Scientist: The target is thiamine-phosphate synthase from the Terrabacteria group: MRDRQTLRDKMGVYFVIGTQDCGFSREKTVEIVREALAGGVGTLQLRDKGSKLTSEERCELGRQLQELCREHQTLFFVNDDVDLAVRLQADGIHVGQDDMHLAEVRAMVGEAMYIGISAGTVEEAIAAKNGGADCIGVGAMFATSSKADAGEPIGPAGLREIREAVGAELPIVGIGGITLENAKQVCQAGADGVAVISAISRAESPKQAAEDLLRIVRSI

The starting minibinder is: LLDLFRYQRDAMREYVREGGIPERFARPIDELFEEFYEFARENLGDEEKFGRILKLNLRFVRGLFRAGGNEEEVLREIRERLRRLR

Computed backbone of the complex, before any changes:
């Protein structure tokens, strides 16, 4: 059964990863995830875009990551791929903005799976709340070179406006350009946690990076 | 997972009631979800076939939400694909 308190308790450090973030190596991806989970990641999202994996290989990777998550009591989310999320019986699915998409996604995944959705504006965040999303990923928080045409970041002020508009109860994770240096601002603006890719995947010690982020989130 | 098929039938009944799909399609949609349920139940022990049934069922749900007046085509396509999967 979906429970917002469980979700909020596990969003502190939210790790987004796919093979494209790990040199297109399944083995490296699994090892980085293992280290990150040992560091206190509460939620892992498999986001395997631009990947060289076949559908079956992606499913096998998903099963490996899900097993690791189970061992650490970490929530396991799948990005975009509803068929994969259902096949794996993931804890959650994360999707991009689309109002009809939320009702469609809920019908496809059933009552038990968390649905997270991206929101970059107050209007999008209100629509997500009203559409029944279980959490939102708010961003891009800061400038990042990961997008082909980097959009304007919304910053802590934008996140604060979104939090005010949706109320205190909807779990929010900030995403986009978050580092150890700016993570505190994200939480001070009203996020329940921070979502990162490279801050953990490119760290010399993914475990230490996850621990450091969690310490910052818990200090608020 | 078998409970998901029932959830989807109930969700689509509500979608029809709300006016998302013309009421004349309510019975054909229900009947097709019942076919999916029975076929899936018959194949619980066959992981590959169950997965293909599930994938087709998800295509059905998505198709109904996106039909936009083409509900009859969605039903025809899904029936054909389900027949070939049997």
């Amino acid at each position: 059964m979906r429970d917002r308190q469980t979700l909020r308790d596990k969003m502190g450090v939210y790790f987004v990863i796919g093979t494209q973030d790990c040199g297109f190596s399944r083995e490296k991806t699994v090892e980085i995830v293992r280290e990150a989970l040992a560091g206190g990641v509460g939620t892992l999202q498999l986001r395997d875009k631009g990947s060289k994996l076949t559908s079956e290989e992606r499913c096998e990777l998903g099963r490996q990551l899900q097993e690791l998550c189970r061992e650490h009591q970490t929530l396991f989310f799948v990005n975009d791929d509803v068929d994969l999320a259902v096949r794996l019986q993931a804890d959650g699915i994360h999707v991009g903005q689309d109002d009809m998409h939320l009702a469609e996604v809920r019908a496809m995944v059933g009552e038990a799976m968390y649905i997270g959705i991206s929101a970059g504006t107050v209007e999008e965040a209100i629509a997500a709340k009203n559409g029944g999303a279980d959490c939102i990923g708010v961003g891009a928080m800061f400038a990042t070179s990961s997008k082909a045409d980097a959009g304007e970041p919304i910053g802590p002020a934008g996140l604060r406006e979104i939090r005010e508009a949706v109320g205190a109860e909807l779990p929010i994770v900030g995403i986009g350009g978050i580092t150890l240096e700016n993570a505190k601002q994200v939480c001070q603006a009203g996020a329940d946690g921070v979502a990162v890719i490279s801050a953990i995947s490119r760290a010399e010690s993914p475990k230490q990076a996850a621990e450091d982020l969690l310490r910052i989130v818990r200090s608020i | 997972l078998l409970d998901l098929f029932r959830y989807q039938r109930d969700a689509m009944r509500e979608y029809v009631r709300e006016g998302g799909i013309p009421e004349r399609f309510a019975r054909p949609i229900d009947e097709l979800f019942e076919e999916f349920y029975e076929f899936a139940r018959e194949n619980l022990g066959d992981e590959e076939k169950f997965g293909r049934i599930l994938k087709l069922n998800l295509r059905f749900v998505r198709g109904l939400f996106r039909a936009g007046g083409n509900e009859e085509e969605v039903l025809r396509e899904i029936r054909e694909r389900l027949r070939r999967l049997r």

All structures and outcomes here are computed, not measured, with each effect judged by comparing predicted interfaces.

For the first trial, what does E18R/G51N/R84A do?

Colleague: It scores above the starting design and becomes the template. Binder Gly51 makes no steady target contact, whereas Asn51, on helix 3, packs against target Arg87. Positions 18 and 84 stay clear of the target before and after. The added contact may help, but the replacements come together, so none can take the credit.

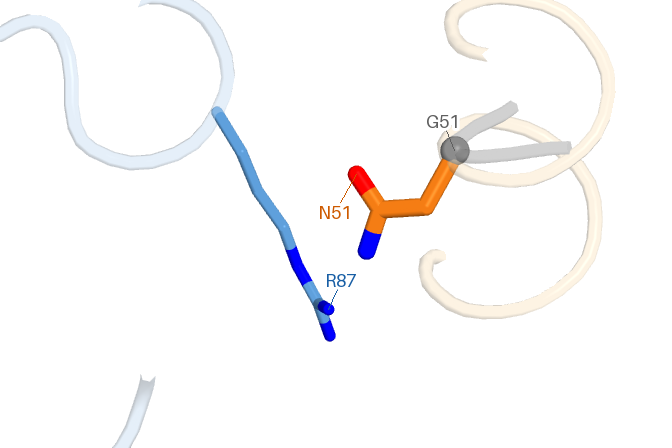
G51N beside target Arg87, with the old side chain gray, the new one orange and target residues blue. Here and below, any dashes link polar atoms that lie close in one sampled model; the text goes by what most predictions agree on, which may be fewer bonds.

Scientist: What happens with L4P/Y7K/L54I on that template?

Colleague: A large predicted loss, with no reliable placement of the binder. In the template, Leu4 rests on target Val86 and Val109, and Leu54 on Val86. Binder Tyr7 lies against target Ala107, Gly110 and Glu111, hydrogen-bonding to the last. Proline could disturb helix 1, and lysine lacks tyrosine's flat ring, though neither explanation is tested alone.

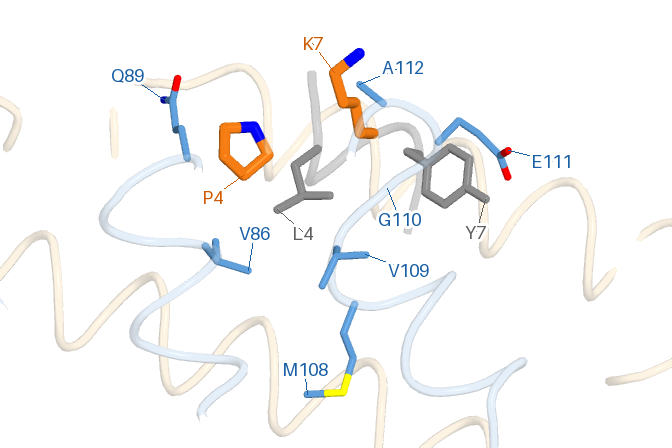
Y7K and L4P near target Val86, Val109, Gly110 and Glu111.

Scientist: And Y7R/E47K/F65Y?

Colleague: That scores far below the template, and the docking is uncertain. Besides removing the Tyr7 ring, it puts a positive charge where binder Glu47 forms a salt bridge with target Arg63. It also adds a hydroxyl to binder Phe65, which sits against target Ala103, Glu104 and Ala107. Any of these could contribute.

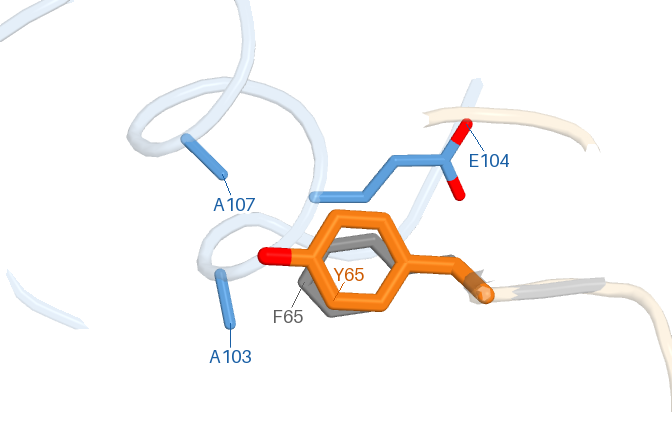
F65Y, overlaid on the template's pose, with target Ala103, Glu104 and Ala107.

Scientist: How does L1R/Q8R/R66L fare?

Colleague: The predicted loss is large, and no convincing complex emerges. The template's Leu1 touches target Val86 and Gln89, while its Gln8 hydrogen-bonds to the backbone of target Met108. Binder Arg66 bonds to the target's Asp99 backbone and pairs with Glu104. Leucine can make neither polar interaction, and the new arginines may fit poorly in place of smaller, neutral residues.

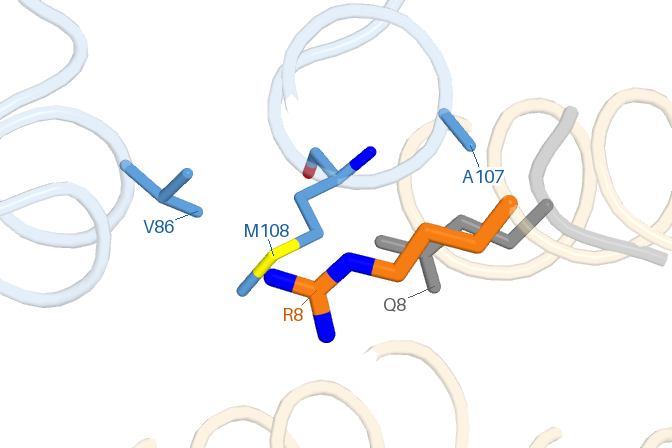
Q8R, overlaid on the template's pose, near target Val86, Ala107 and Met108.

Scientist: What about A11Y/N51W/F65K?

Colleague: It lands far below the template, without a dependable pose. Binder Ala11 sits against target Ala107, where a tyrosine might be crowded. Tryptophan is likewise much bulkier than the Asn51 that meets target Arg87, and lysine removes the binder's ring at 65. I can't separate those effects.

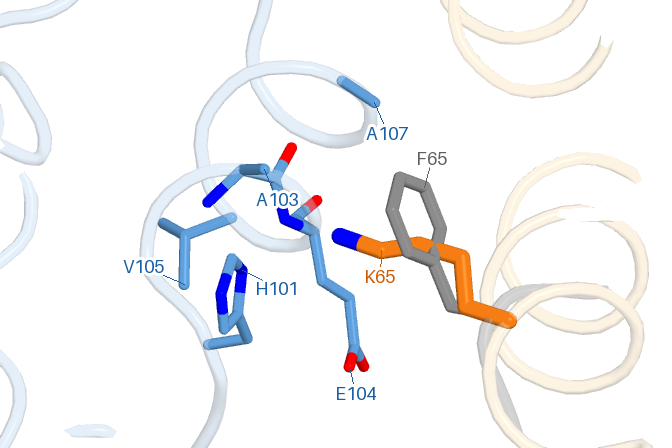
F65K, overlaid on the template's pose, near target His101, Ala103, Glu104 and Ala107.

Scientist: Next is L1I/L58F/R66F. What is predicted?

Colleague: A large loss. Binder Ile1 keeps target Val86 but misses Gln89. Phe58 retains leucine's contacts with target Asp83, Val86 and Met108 and adds Val82. Phe66 only grazes target His101 and Glu104, without arginine's polar bonds.

Elsewhere, binder Arg62 loses its salt bridge to target Asp83, Val61 leaves target Ala107, and Gln8 switches from the Met108 backbone to that of Ala107. Binder Glu47 gains a bridge to target Arg87 but approaches the like-charged Glu56. The larger ring may be displacing its neighbours, though it isn't changed alone.

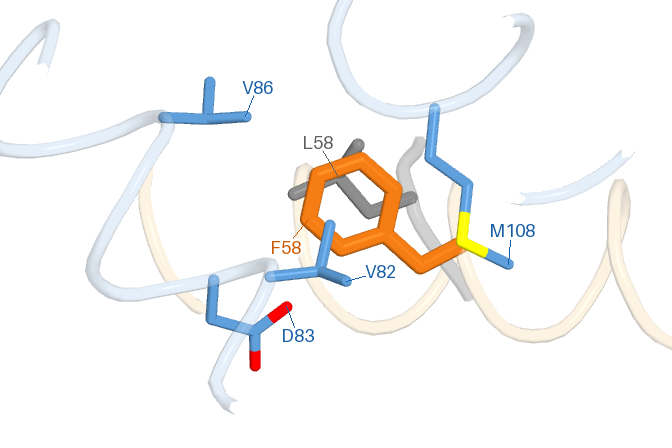
L58F among target Val82, Asp83, Val86 and Met108.

Scientist: Where does A11F/R62K/R66F come out?

Colleague: Far below the template. Binder Phe11 still touches target Ala107. Lys62 keeps arginine's contact with target Met108 and reaches Met100, but drops the Asp83 salt bridge. Phe66 leans on target Glu104 with no charge to pair with it, and loses the Asp99 backbone bond. Binder Gln8 gains a bond to target Ala107's backbone, while Phe65 leaves Ala103. Weaker pairing with the target's acidic residues is one plausible cause.

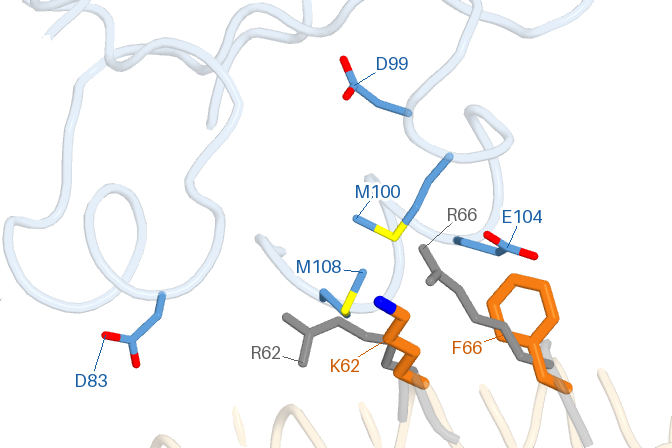
R62K and R66F with target Asp83, Asp99, Met100, Glu104 and Met108.

Scientist: What does L1S/L58F/F65N give?

Colleague: A large predicted loss, with the binder's position unresolved. Serine and asparagine offer much less nonpolar surface than Leu1 and Phe65, which cover target Val86 and Ala107 respectively. The binder's Phe58 appears again, but with other replacements alongside, so its own effect remains unknown.

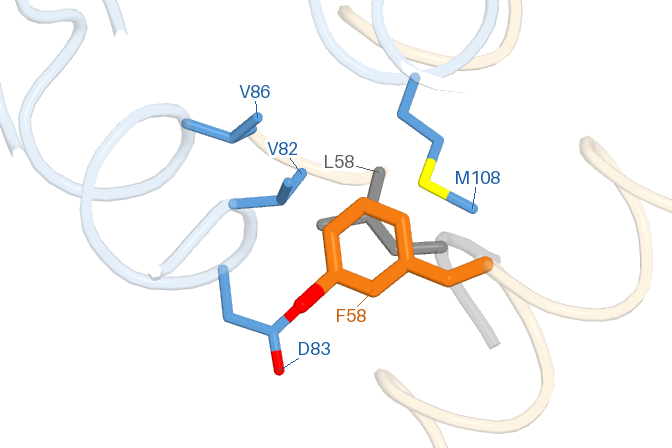
L58F near target Val82, Asp83, Val86 and Met108.

Scientist: And L58Q by itself?

Colleague: It scores plainly below the template. Binder Gln58 still meets target Asp83 and Met108 but loses Val86. On helix 1, Tyr7 slips off target Ala107, and Gln8 trades its Met108 backbone bond for one to Ala107. I infer that leucine's shape and nonpolar character suit the patch formed by target Val86 and Met108, where an amide is a poorer match.

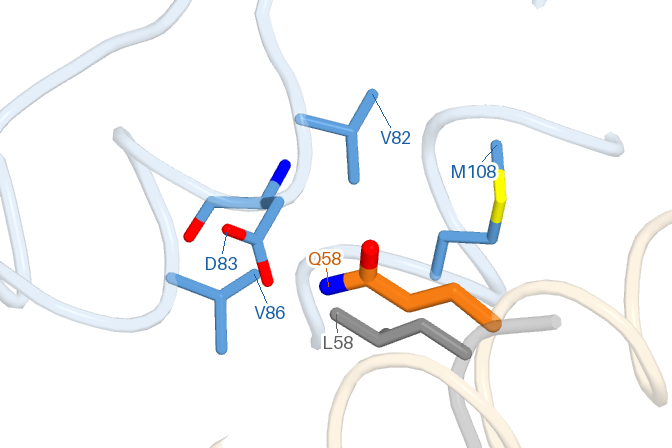
L58Q with target Val82, Asp83, Val86 and Met108.

Scientist: What is the effect of E47Q alone?

Colleague: It scores about level with the template, which stays as it is. Binder Glu47's salt bridge to target Arg63 disappears, and Gln47 finds no steady partner. That bridge seems to add little, perhaps because water competes for the charges. Removing a charge is milder than reversing it, so this doesn't tell us whether lysine is tolerated.

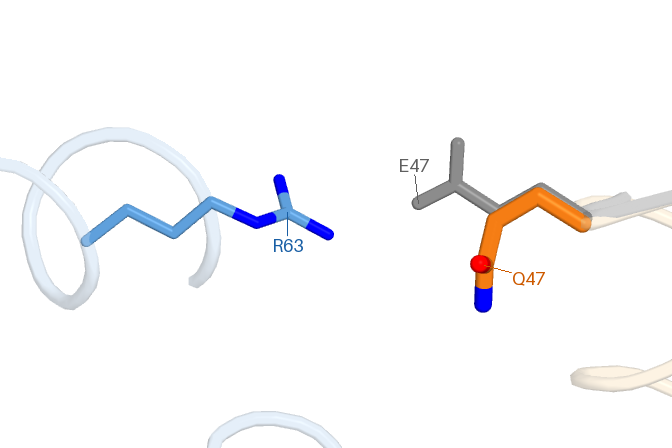
E47Q beside target Arg63.

Scientist: How about L1Q/N51G/L54F?

Colleague: The prediction is a large loss, with no trustworthy binding arrangement. Binder Leu1 and Leu54 both touch target Val86, and one turns polar while the other grows bulkier. Gly51 gives up the side chain that meets target Arg87. The starting design docks with that glycine, so it is unlikely to explain everything.

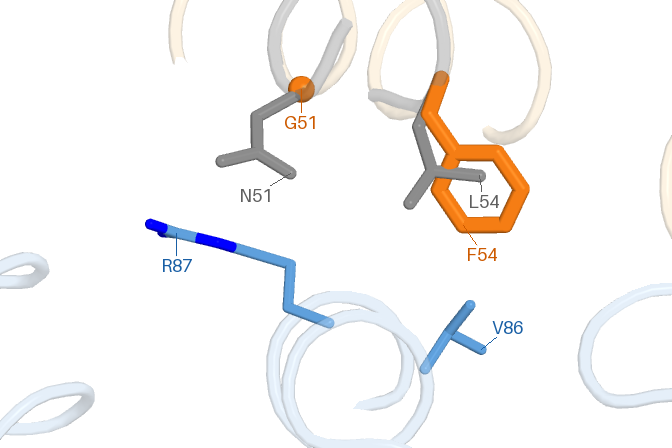
L54F and N51G near target Val86 and Arg87.

Scientist: What comes of L1M/Y7R/K55R?

Colleague: It falls far below the template. Binder Met1 touches target Gln89 but no longer Val86. Arg7 merely brushes target Gly110 and Glu111, losing tyrosine's packing and hydrogen bond. Binder Lys55 only skims target Asp83, and Arg55 instead sits near the positively charged target Arg87, which binder Leu54 now also touches. The missing ring and charge repulsion are both reasonable suspects.

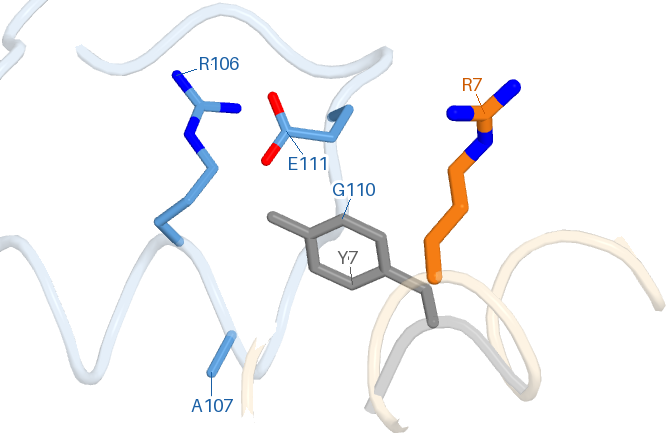
Y7R near target Arg106, Ala107, Gly110 and Glu111.

Scientist: And with L1R/R62P/F65W?

Colleague: There is a large predicted loss, and the complex is poorly defined. Proline cannot reproduce binder Arg62's bridge to target Asp83, and it lacks the backbone hydrogen that helps hold a helix together. It could distort helix 3, although the charge at position 1 and the bigger ring at 65 may matter too.

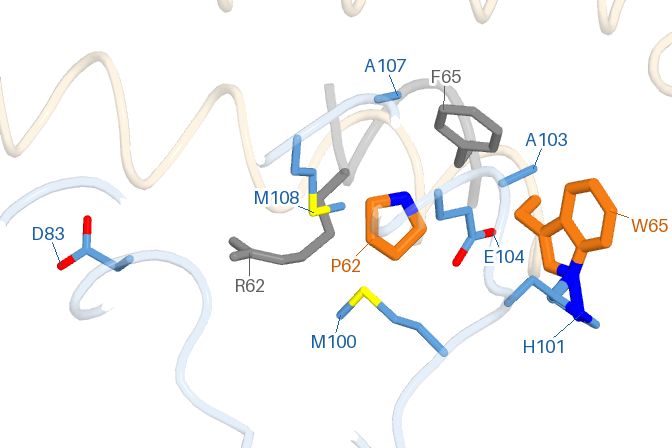
F65W and R62P near target Asp83, Glu104, Ala107 and Met108.

Scientist: How does K55I/R62P/F65A compare?

Colleague: It scores far below the template and has no credible pose. Binder Lys55 makes little contact to begin with. The likelier problems are proline within helix 3 and an alanine too short to cover target Ala103, Glu104 and Ala107 as Phe65 does.

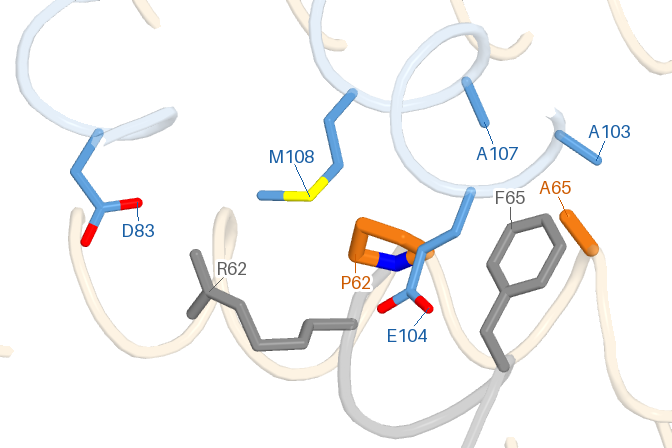
R62P and F65A with target Asp83, Ala103, Glu104, Ala107 and Met108.

Scientist: What about V61T/F65W/R66Y?

Colleague: A large predicted loss, with the placement again in doubt. Threonine introduces a hydroxyl where binder Val61 meets the nonpolar target residues Ala107 and Met108. Tryptophan enlarges the ring at 65, and tyrosine removes the charge that pairs with target Glu104. Their individual shares are unknown.

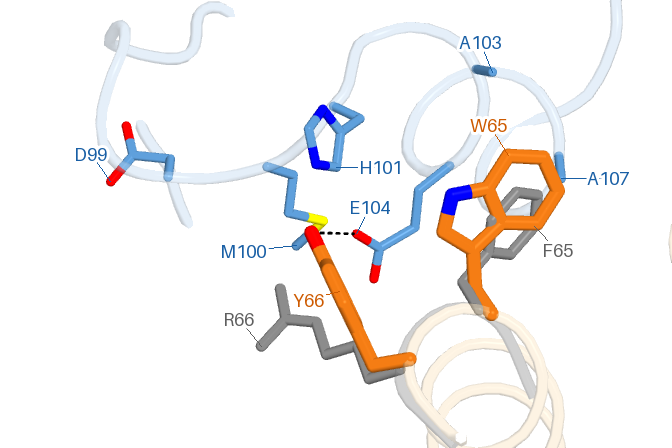
F65W and R66Y near target Asp99, His101, Glu104 and Ala107.

Scientist: What does L1M/V61I/R83E do?

Colleague: It scores above the template and takes its place. Binder Met1 keeps target Gln89 but loses Val86, and Ile61 keeps target Met108 but loses Ala107. Binder position 83, on helix 4, has no steady target contact as either arginine or glutamate. These contacts don't explain the gain, and no single replacement can be credited.

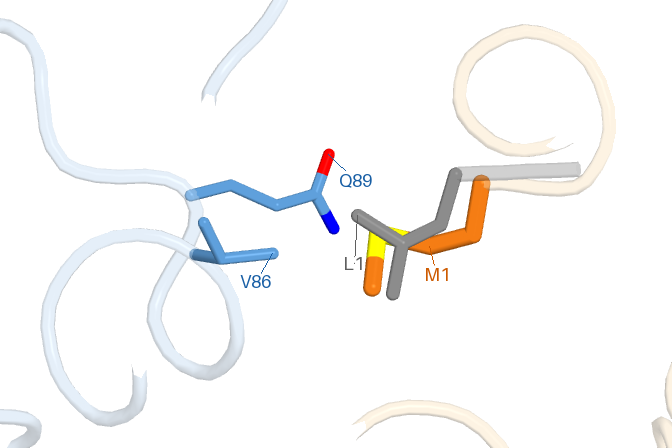
L1M with target Val86 and Gln89.

Scientist: On the new template, how does Q8N/G45I/N51D fare?

Colleague: The result is a large predicted loss, with no settled pose. Asparagine may be too short to preserve binder Gln8's bond to the target Met108 backbone. Binder Gly45 lies in a loop without steady target contact, where isoleucine could restrict the turn. Asp51 might in principle pair with target Arg87, but this combination offers no evidence that it does.

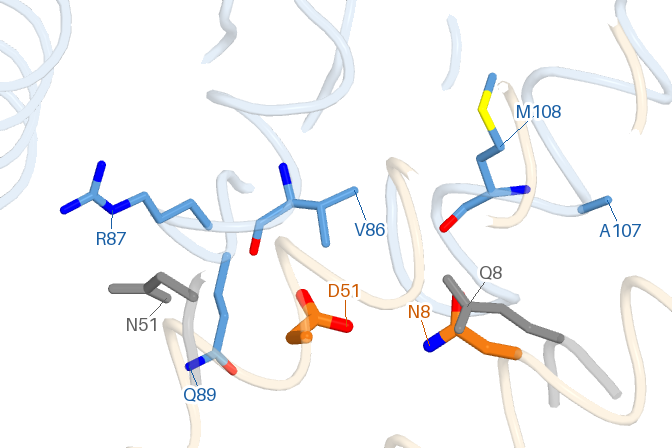
Q8N and N51D, overlaid on the template's pose, near target Arg87, Ala107 and Met108.

Scientist: And I61M?

Colleague: That is a predicted gain, and it becomes the template. Binder Met61 touches both target Ala107 and Met108, whereas Ile61 touches only Met108. Valine also reaches both, so methionine's advantage may lie in how its longer, flexible side chain fits. The gain comes even though binder Phe65 leaves target Ala103 and Ala107, and binder Arg66 loses its salt bridge to target Glu104.

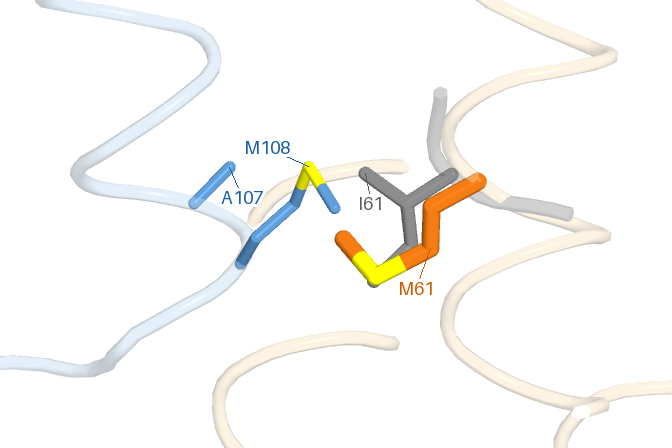
I61M against target Ala107 and Met108.

Scientist: Which design is best overall?

Colleague: The one carrying L1M/E18R/G51N/V61M/R83E/R84A. It scores far above the start, with a confidently predicted interface.

Its sequence is: MLDLFRYQRDAMREYVRRGGIPERFARPIDELFEEFYEFARENLGDEEKFNRILKLNLRFMRGLFRAGGNEEEVLREIRERLEALR

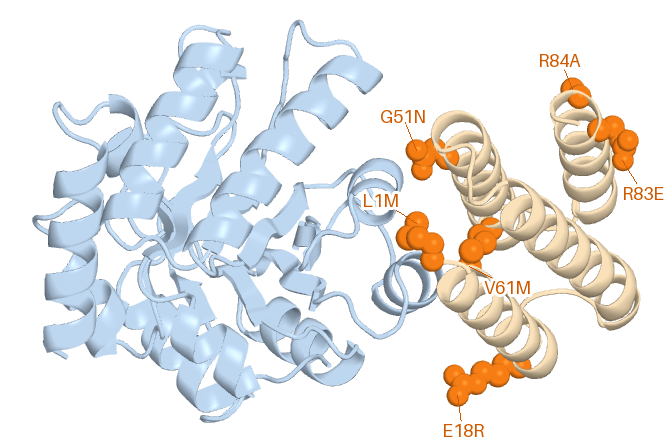
The final complex, with the target pale blue, the binder pale orange and side chains that differ from the start as orange spheres.

Scientist: So what does this target want from a binder?

Colleague: The predictions favor nonpolar side chains on helix 3 covering target Val86, Ala107 and Met108. The clearest evidence is for leucine over glutamine at binder position 58 and methionine over isoleucine at 61, with Leu54 packing alongside them.

Around that core, the favored design has binder Tyr7 against target Gly110 and Glu111, Gln8 bonded to the target Met108 backbone, and a small Ala11 against target Ala107. Binder Arg62 pairs with target Asp83, while Met1, Asn51 and Phe65 meet target Gln89, Arg87 and Glu104 respectively. Support for these choices is less direct, since they change only in combinations. The salt bridges from binder Glu47 and Arg66 appear dispensable, though every trial replacing Arg66 scores far lower.

The predictions argue against glutamine at binder position 58 and, more tentatively, against proline in the contacting helices, replacing the rings at 7 and 65, crowding the core with larger aromatics, or placing more positive charge beside target Arg87.